Fitting a nanobody to ribosomal protein bL21

The surface this nanobody covers on Treponema bL21, a protein of the large ribosomal subunit, consists mostly of strands, with hydrophobic side chains lying among polar and charged ones.

Target: MYALIEYKGKQYKVERGSSIVVDNISEVAPGGCIDVREVLMIGGEGLTRIGSPYLEGVGVRAVVGECFRSRKITVYKYKSKKDYHRTIGHRQWYTRLTVSDILGV

Starting nanobody: QVQLVESGGGLVQPGGSLRLSCVDSRSISSSDWYNWYRQAPGKERELVAALMPGDSTAYADSVKGRFTISRDNAKNTVYLQMRDLKPEDTAVYYCNLIEDDYGGDSPWGQGTQVTVSS

This is the structural model for those sequences.
Amino acid sequence: MYALIEYKGKQYKVERGSSIVVDNISEVAPGGCIDVREVLMIGGEGLTRIGSPYLEGVGVRAVVGECFRSRKITVYKYKSKKDYHRTIGHRQWYTRLTVSDILGV
Amino acid sequence: QVQLVESGGGLVQPGGSLRLSCVDSRSISSSDWYNWYRQAPGKERELVAALMPGDSTAYADSVKGRFTISRDNAKNTVYLQMRDLKPEDTAVYYCNLIEDDYGGDSPWGQGTQVTVSS
């Protein structure tokens, strides 16, 4: 069984035990939990349910991992000379979420 | 890089039909997961049809029996065939690819406008 969730404007396929990489979550410490209520769809066990736009009574619980940086900054530095000073040394921060449960199923 | 281009929208009378196209710049296959969404003015974007791996399909209740999602691998195109169109189907329609791994979805295109009005 899997879910399609929306988190901060992006969509992710998730299953129990799977991980996704999202934009950094500063409001929850590593080891904390979040519940994602924006569930678009549940599938994978013979029946498929699509929300309007979200499924009622369904949620995805995830454990927040350590934040980390990616090395995308080099590409952005060459895209705009106007923003060079603002982007020097900056890397995009990400958080790994590990799905612990799909609730209400 | 995945680039999806929607087309085929237009003005149609109630009860009419349209076929939307979503061209993927890559080769497409039965292992890919494509969705069609729509967003009406002042509303949130909603999922209307899914073409999942293995050619399994699913539809929102509001469009079941009227919309059909399909693909043509030779043309790198995913279709949304819409029949018996109603004024409430008026929206910008978007396609999107759901990536299997950590990366989320594809970037959103500009979409294609469908207007159902007499």

All structures and changes in binding described here come from computer predictions, with nothing measured at the bench. Numbering is sequential along each chain and follows no antibody scheme. Every substitution is in the binder, and each variant is compared with the running best, initially the starting nanobody.

1. What happens when CDR3 receives I98L and D101L together? The pair is predicted to improve binding and becomes the running best. L98 lies against target L4 and Q11, as isoleucine did, while L101 reaches target V75, where aspartate had no stable partner. The pose also moves, and binder Y37 loses its hydrogen bond to target Q11, so this variant alone cannot credit either substitution.

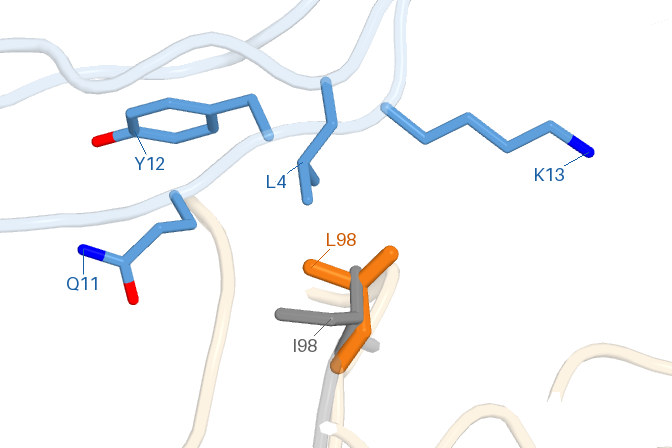
I98L near target L4, Q11, Y12 and K13, with the old binder overlaid on the new pose, the old side chain gray, the new one orange and target residues blue. These views use one predicted model apiece and draw its polar contacts as dashes; the text counts only contacts that most of the models share.

2. How does A58L in CDR2 fare? It is predicted to impair binding severely and is dropped. Alanine grazes target M41, T48 and I50, whereas with leucine the model cannot place the binder reliably. There may be too little room for a larger side chain.

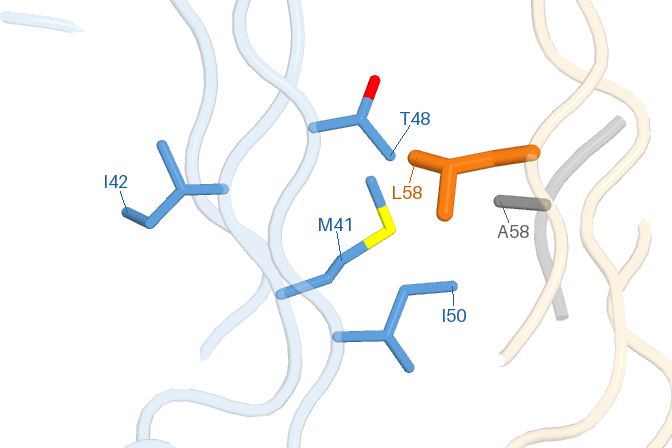
A58L beside target M41, I42, T48 and I50.

3. What does L97N do in CDR3? Predicted binding falls sharply, so leucine stays. L97 only brushes target K79, while asparagine has no lasting target contact and the pose shifts. Although binder Y37 regains its hydrogen bond to target Q11, the polar substitution may unsettle the loop's support.

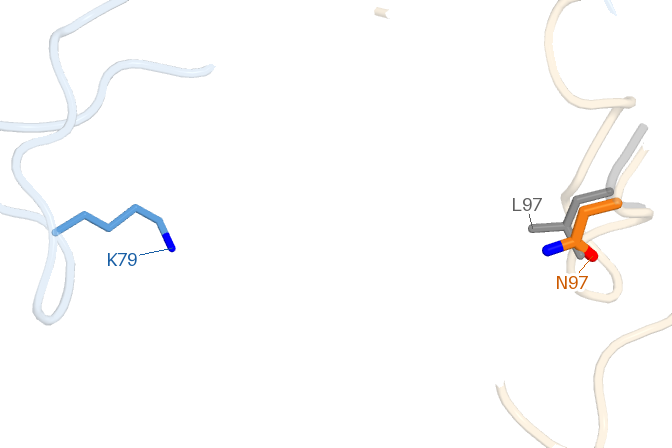
L97N with target K79.

4. What follows from L98F in CDR3? The model predicts impaired binding, and the variant is set aside. Phenylalanine keeps leucine's contacts with target L4 and Q11 and extends to Y12 and K13. Touching more of the target need not mean fitting it better, and the rigid ring may be awkward here.

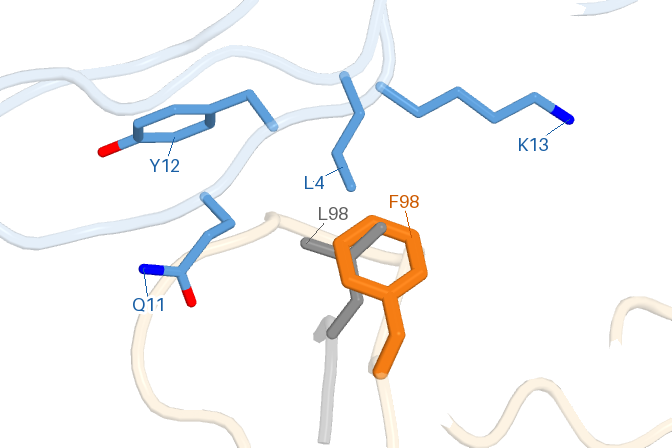
L98F among target L4, Q11, Y12 and K13.

5. How does the design respond to Y102P in CDR3? Predicted binding improves, and this becomes the running best. Tyrosine rests on target V21 and I73, whereas proline keeps V21 and trades I73 for Y94. Its compact nonpolar ring probably suits this patch, and its restricted backbone may steady the loop.

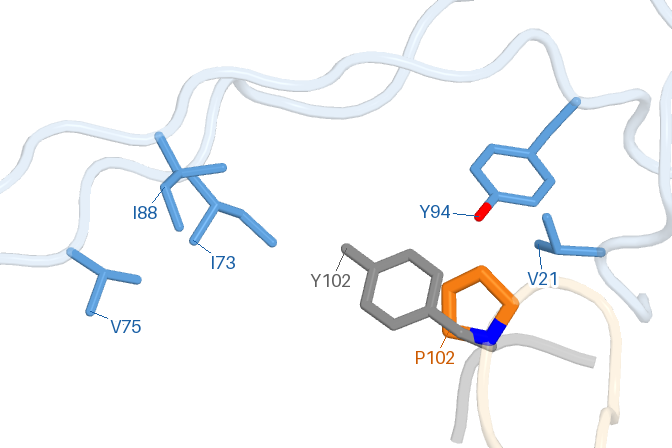
Y102P with target V21, I73, V75, I88 and Y94.

6. What about A58K in CDR2? It is predicted to impair binding greatly and is discarded. Alanine's light contact with target M41, T48 and I50 gives way to a complex with no dependable pose. Since both lysine and leucine fare badly, size is a likelier shared cause than charge.

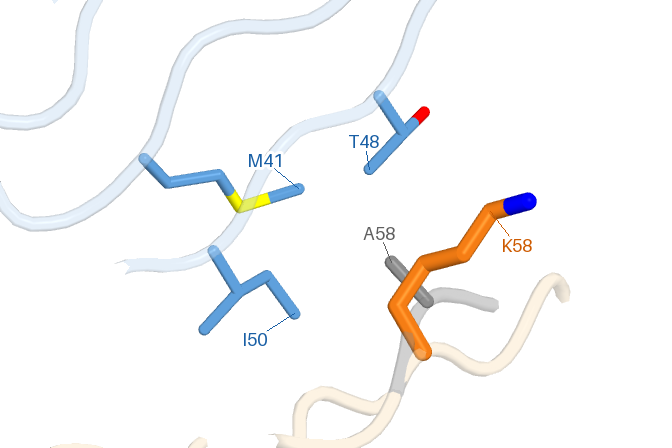
A58K beside target M41, T48 and I50.

7. Next door in CDR2, what is the effect of Y59M? Predicted binding is essentially unchanged, and tyrosine is retained. Either side chain only skims target I50, which suggests that the interface depends little on this ring.

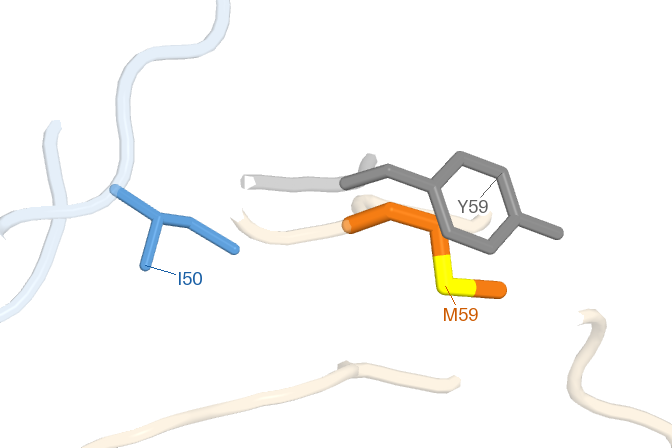
Y59M near target I50.

8. Back in CDR3, how does L98G perform? A large impairment of binding is predicted, so leucine remains. Glycine removes the side chain that lies against target L4 and Q11, and no trustworthy pose emerges. Lost hydrophobic contact and a looser backbone could both contribute.

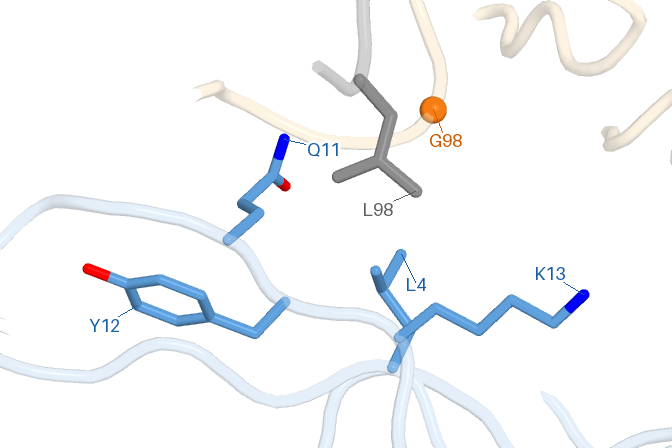
L98G with target L4, Q11, Y12 and K13.

9. And L98R at the same position? This too is predicted to impair binding severely and is dropped. With arginine replacing the leucine against target L4 and Q11, the binder's placement becomes uncertain. A long, positively charged side chain probably sits poorly beside hydrophobic L4, with target K13 nearby.

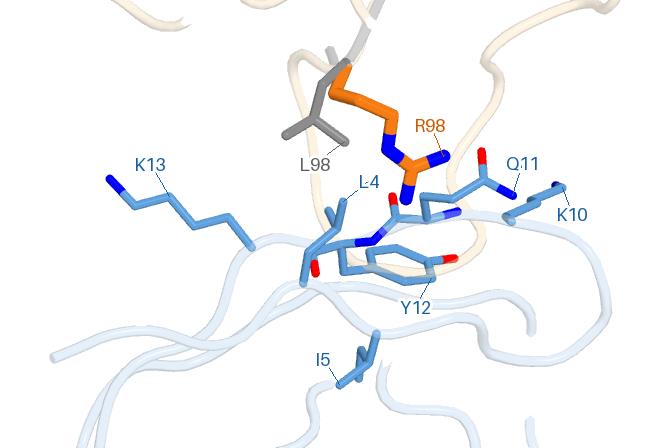
L98R, overlaid on the earlier design's pose, with target L4, I5, K10, Q11, Y12 and K13.

10. What does L98Q bring? Predicted binding is much impaired, and the running best stands. Glutamine still meets target L4 but loses Q11, and binder P102 comes away from target V21 and Y94. A polar side chain of roughly leucine's size seems unable to hold the loop in the same way.

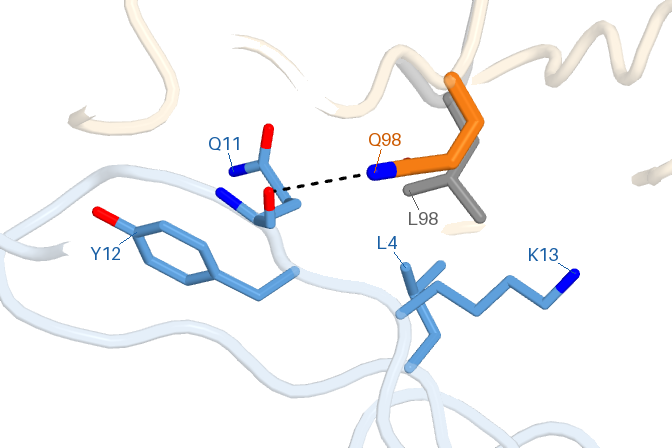
L98Q among target L4, Q11, Y12 and K13.

11. What happens when L101D restores the original CDR3 aspartate? Predicted binding holds about level, and L101 is kept. By now leucine only grazes target V21, and aspartate makes no persistent contact. This hints that the first variant's gain came from I98L, though the loop has since acquired P102.

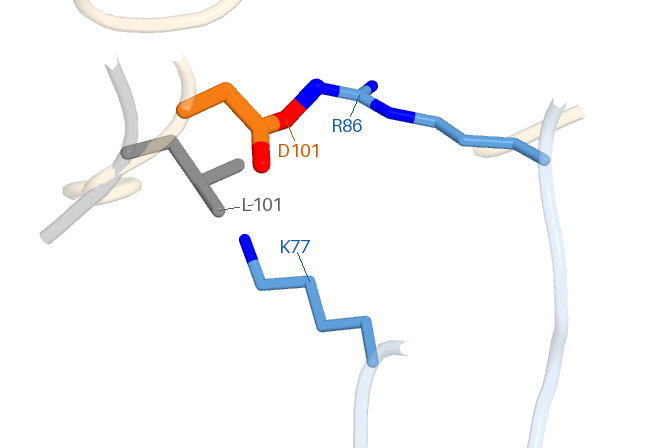
L101D with target K77 and R86.

12. How does D105P in CDR3 compare? It makes no appreciable difference to predicted binding and is not carried forward. Aspartate lightly touches target K10, and proline lightly touches K10 and Q11. The negative charge appears dispensable in this design.

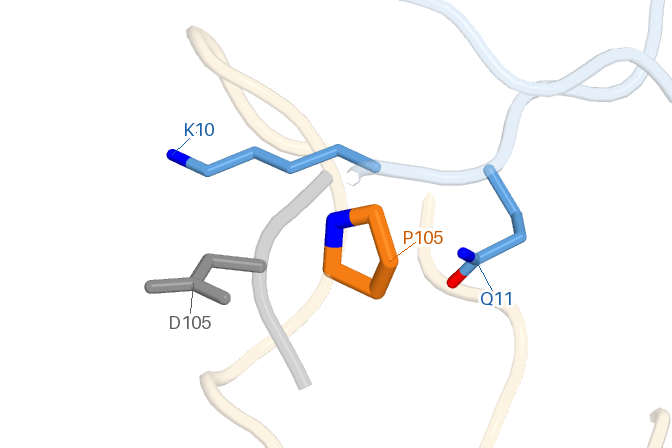
D105P near target K10 and Q11.

13. What does A58L do now that P102 is present? Again it is predicted to impair binding severely and is left out. Alanine sits just within reach of target M41, T48 and I50, while leucine yields no reliable pose. The altered CDR3 does not seem to relieve the suspected crowding.

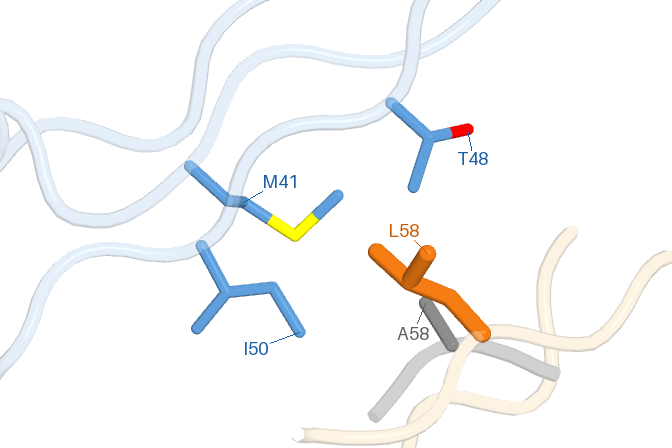
A58L with target M41, T48 and I50.

14. Where does L98V lead? Predicted binding drops steeply, so the substitution is discarded. Valine keeps contact with target L4 but not Q11, and binder P102 loses target Y94. Though hydrophobic, valine is probably too short to span the site as leucine does.

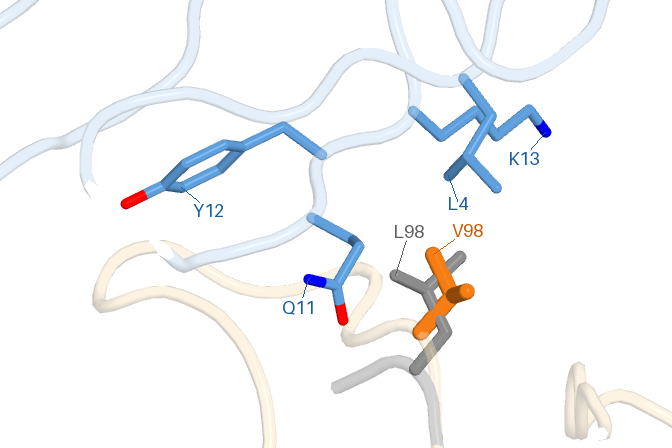
L98V with target L4, Q11, Y12 and K13.

15. What comes of L98I, a return to the starting residue? It is predicted to impair binding, and leucine stays. Both isomers contact target L4 and Q11, so the partners do not explain the difference. Isoleucine branches closer to the backbone, which may fit less well. This reversal supports a contribution from I98L in the first variant.

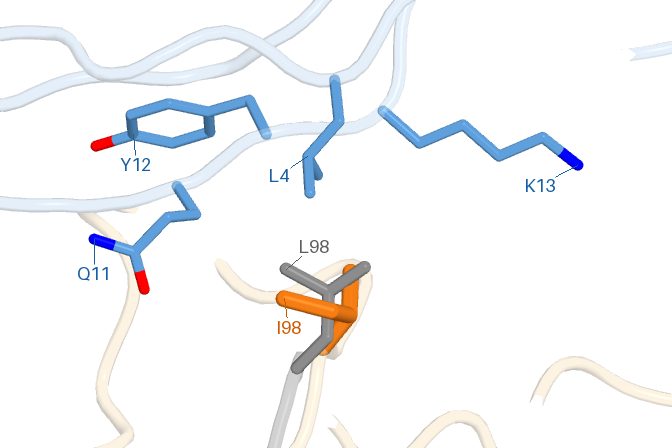
L98I among target L4, Q11, Y12 and K13.

16. How do N35P in CDR1 and D105S in CDR3 fare together? The combination is predicted to impair binding, and neither is kept. P35 loses asparagine's faint contact with target L4. S105 hydrogen bonds to target Q11, where aspartate only brushed K10. Meanwhile binder G103 loses its backbone hydrogen bonds to target K10 and V21, and P102 gains one to V21 but leaves Y94. The rearranged loop may be responsible, but neither substitution can be singled out.

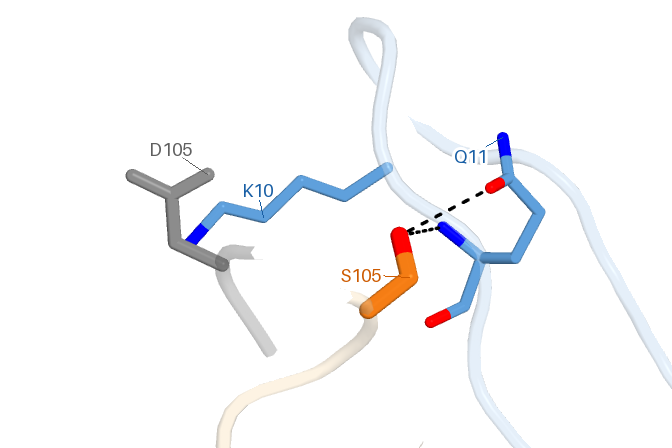
D105S near target K10 and Q11, with the old binder overlaid on the new pose.

17. What is the effect of E99M in CDR3? It is predicted to improve binding and becomes the running best. Neither glutamate nor methionine contacts the target consistently. Elsewhere, binder R45 gains a salt bridge to target E6, binder Y37 meets target L40, and binder A58 settles against target I50. The effect is probably indirect, perhaps through better seating of the framework.

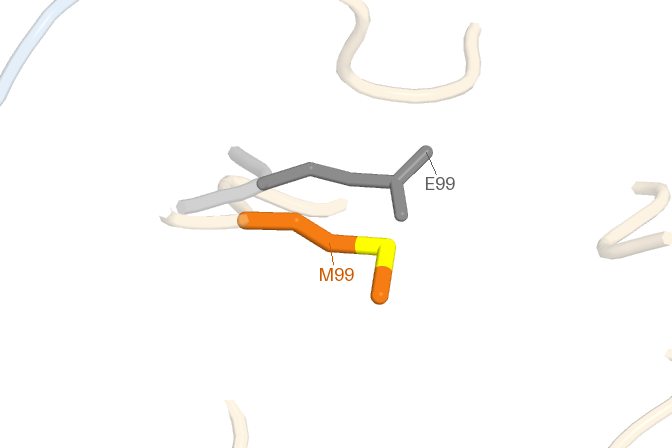
E99M, with no target residue close enough to be drawn.

18. What does G104D do in CDR3? The prediction is impaired binding, so glycine remains. The backbone hydrogen bond from G104 to target Y12 disappears, as do those from binder G103 to target K10 and V21. Glycine may allow a close approach or a backbone shape that aspartate cannot match.

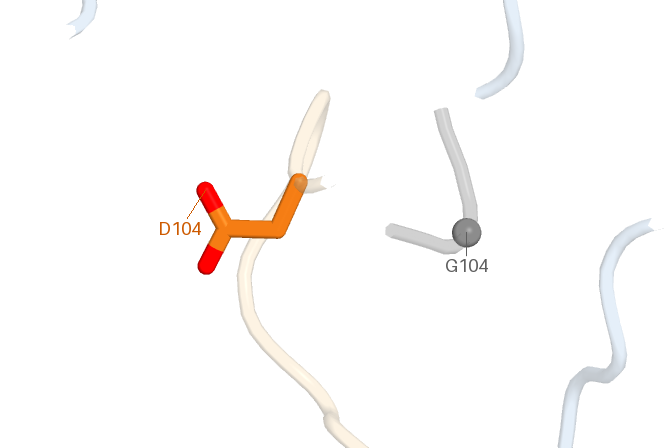
G104D, with the old binder overlaid on the new pose and no target residue close enough to be drawn.

The best design overall is variant 17, carrying I98L, E99M, D101L and Y102P. It is predicted to bind far better than the starting nanobody, and its interface is modelled with confidence.

Final nanobody: QVQLVESGGGLVQPGGSLRLSCVDSRSISSSDWYNWYRQAPGKERELVAALMPGDSTAYADSVKGRFTISRDNAKNTVYLQMRDLKPEDTAVYYCNLLMDLPGGDSPWGQGTQVTVSS

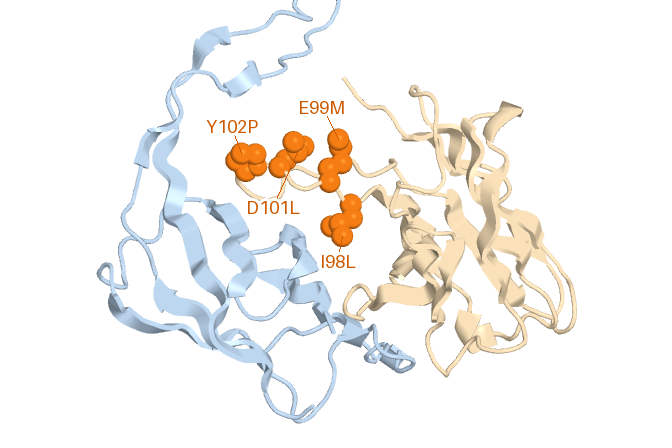
The whole final complex, with the target pale blue, the binder pale orange and side chains that differ from the start as orange spheres.

What does this target want from a binder? The predictions favor leucine at binder position 98, against target L4 and Q11, over every smaller, bulkier, polar or differently branched residue tried. They favor proline at 102, against target V21 and Y94, followed by glycines whose backbones hydrogen bond to target K10, Y12 and V21. Beside target T48 and I50 they favor small alanine at 58. Leucine at 97 and methionine at 99 are preferred despite little direct contact, while 59, 101 and 105 tolerate the single substitutions tried.

The modelled interface also uses binder W33 against target Y2 and K13, binder L47 and M52 around target M41, and the salt bridge from binder R45 to target E6, though none of these was varied. The predictions argue against enlarging 58, putting asparagine at 97, replacing L98 or disturbing the backbone contacts of G103 and G104.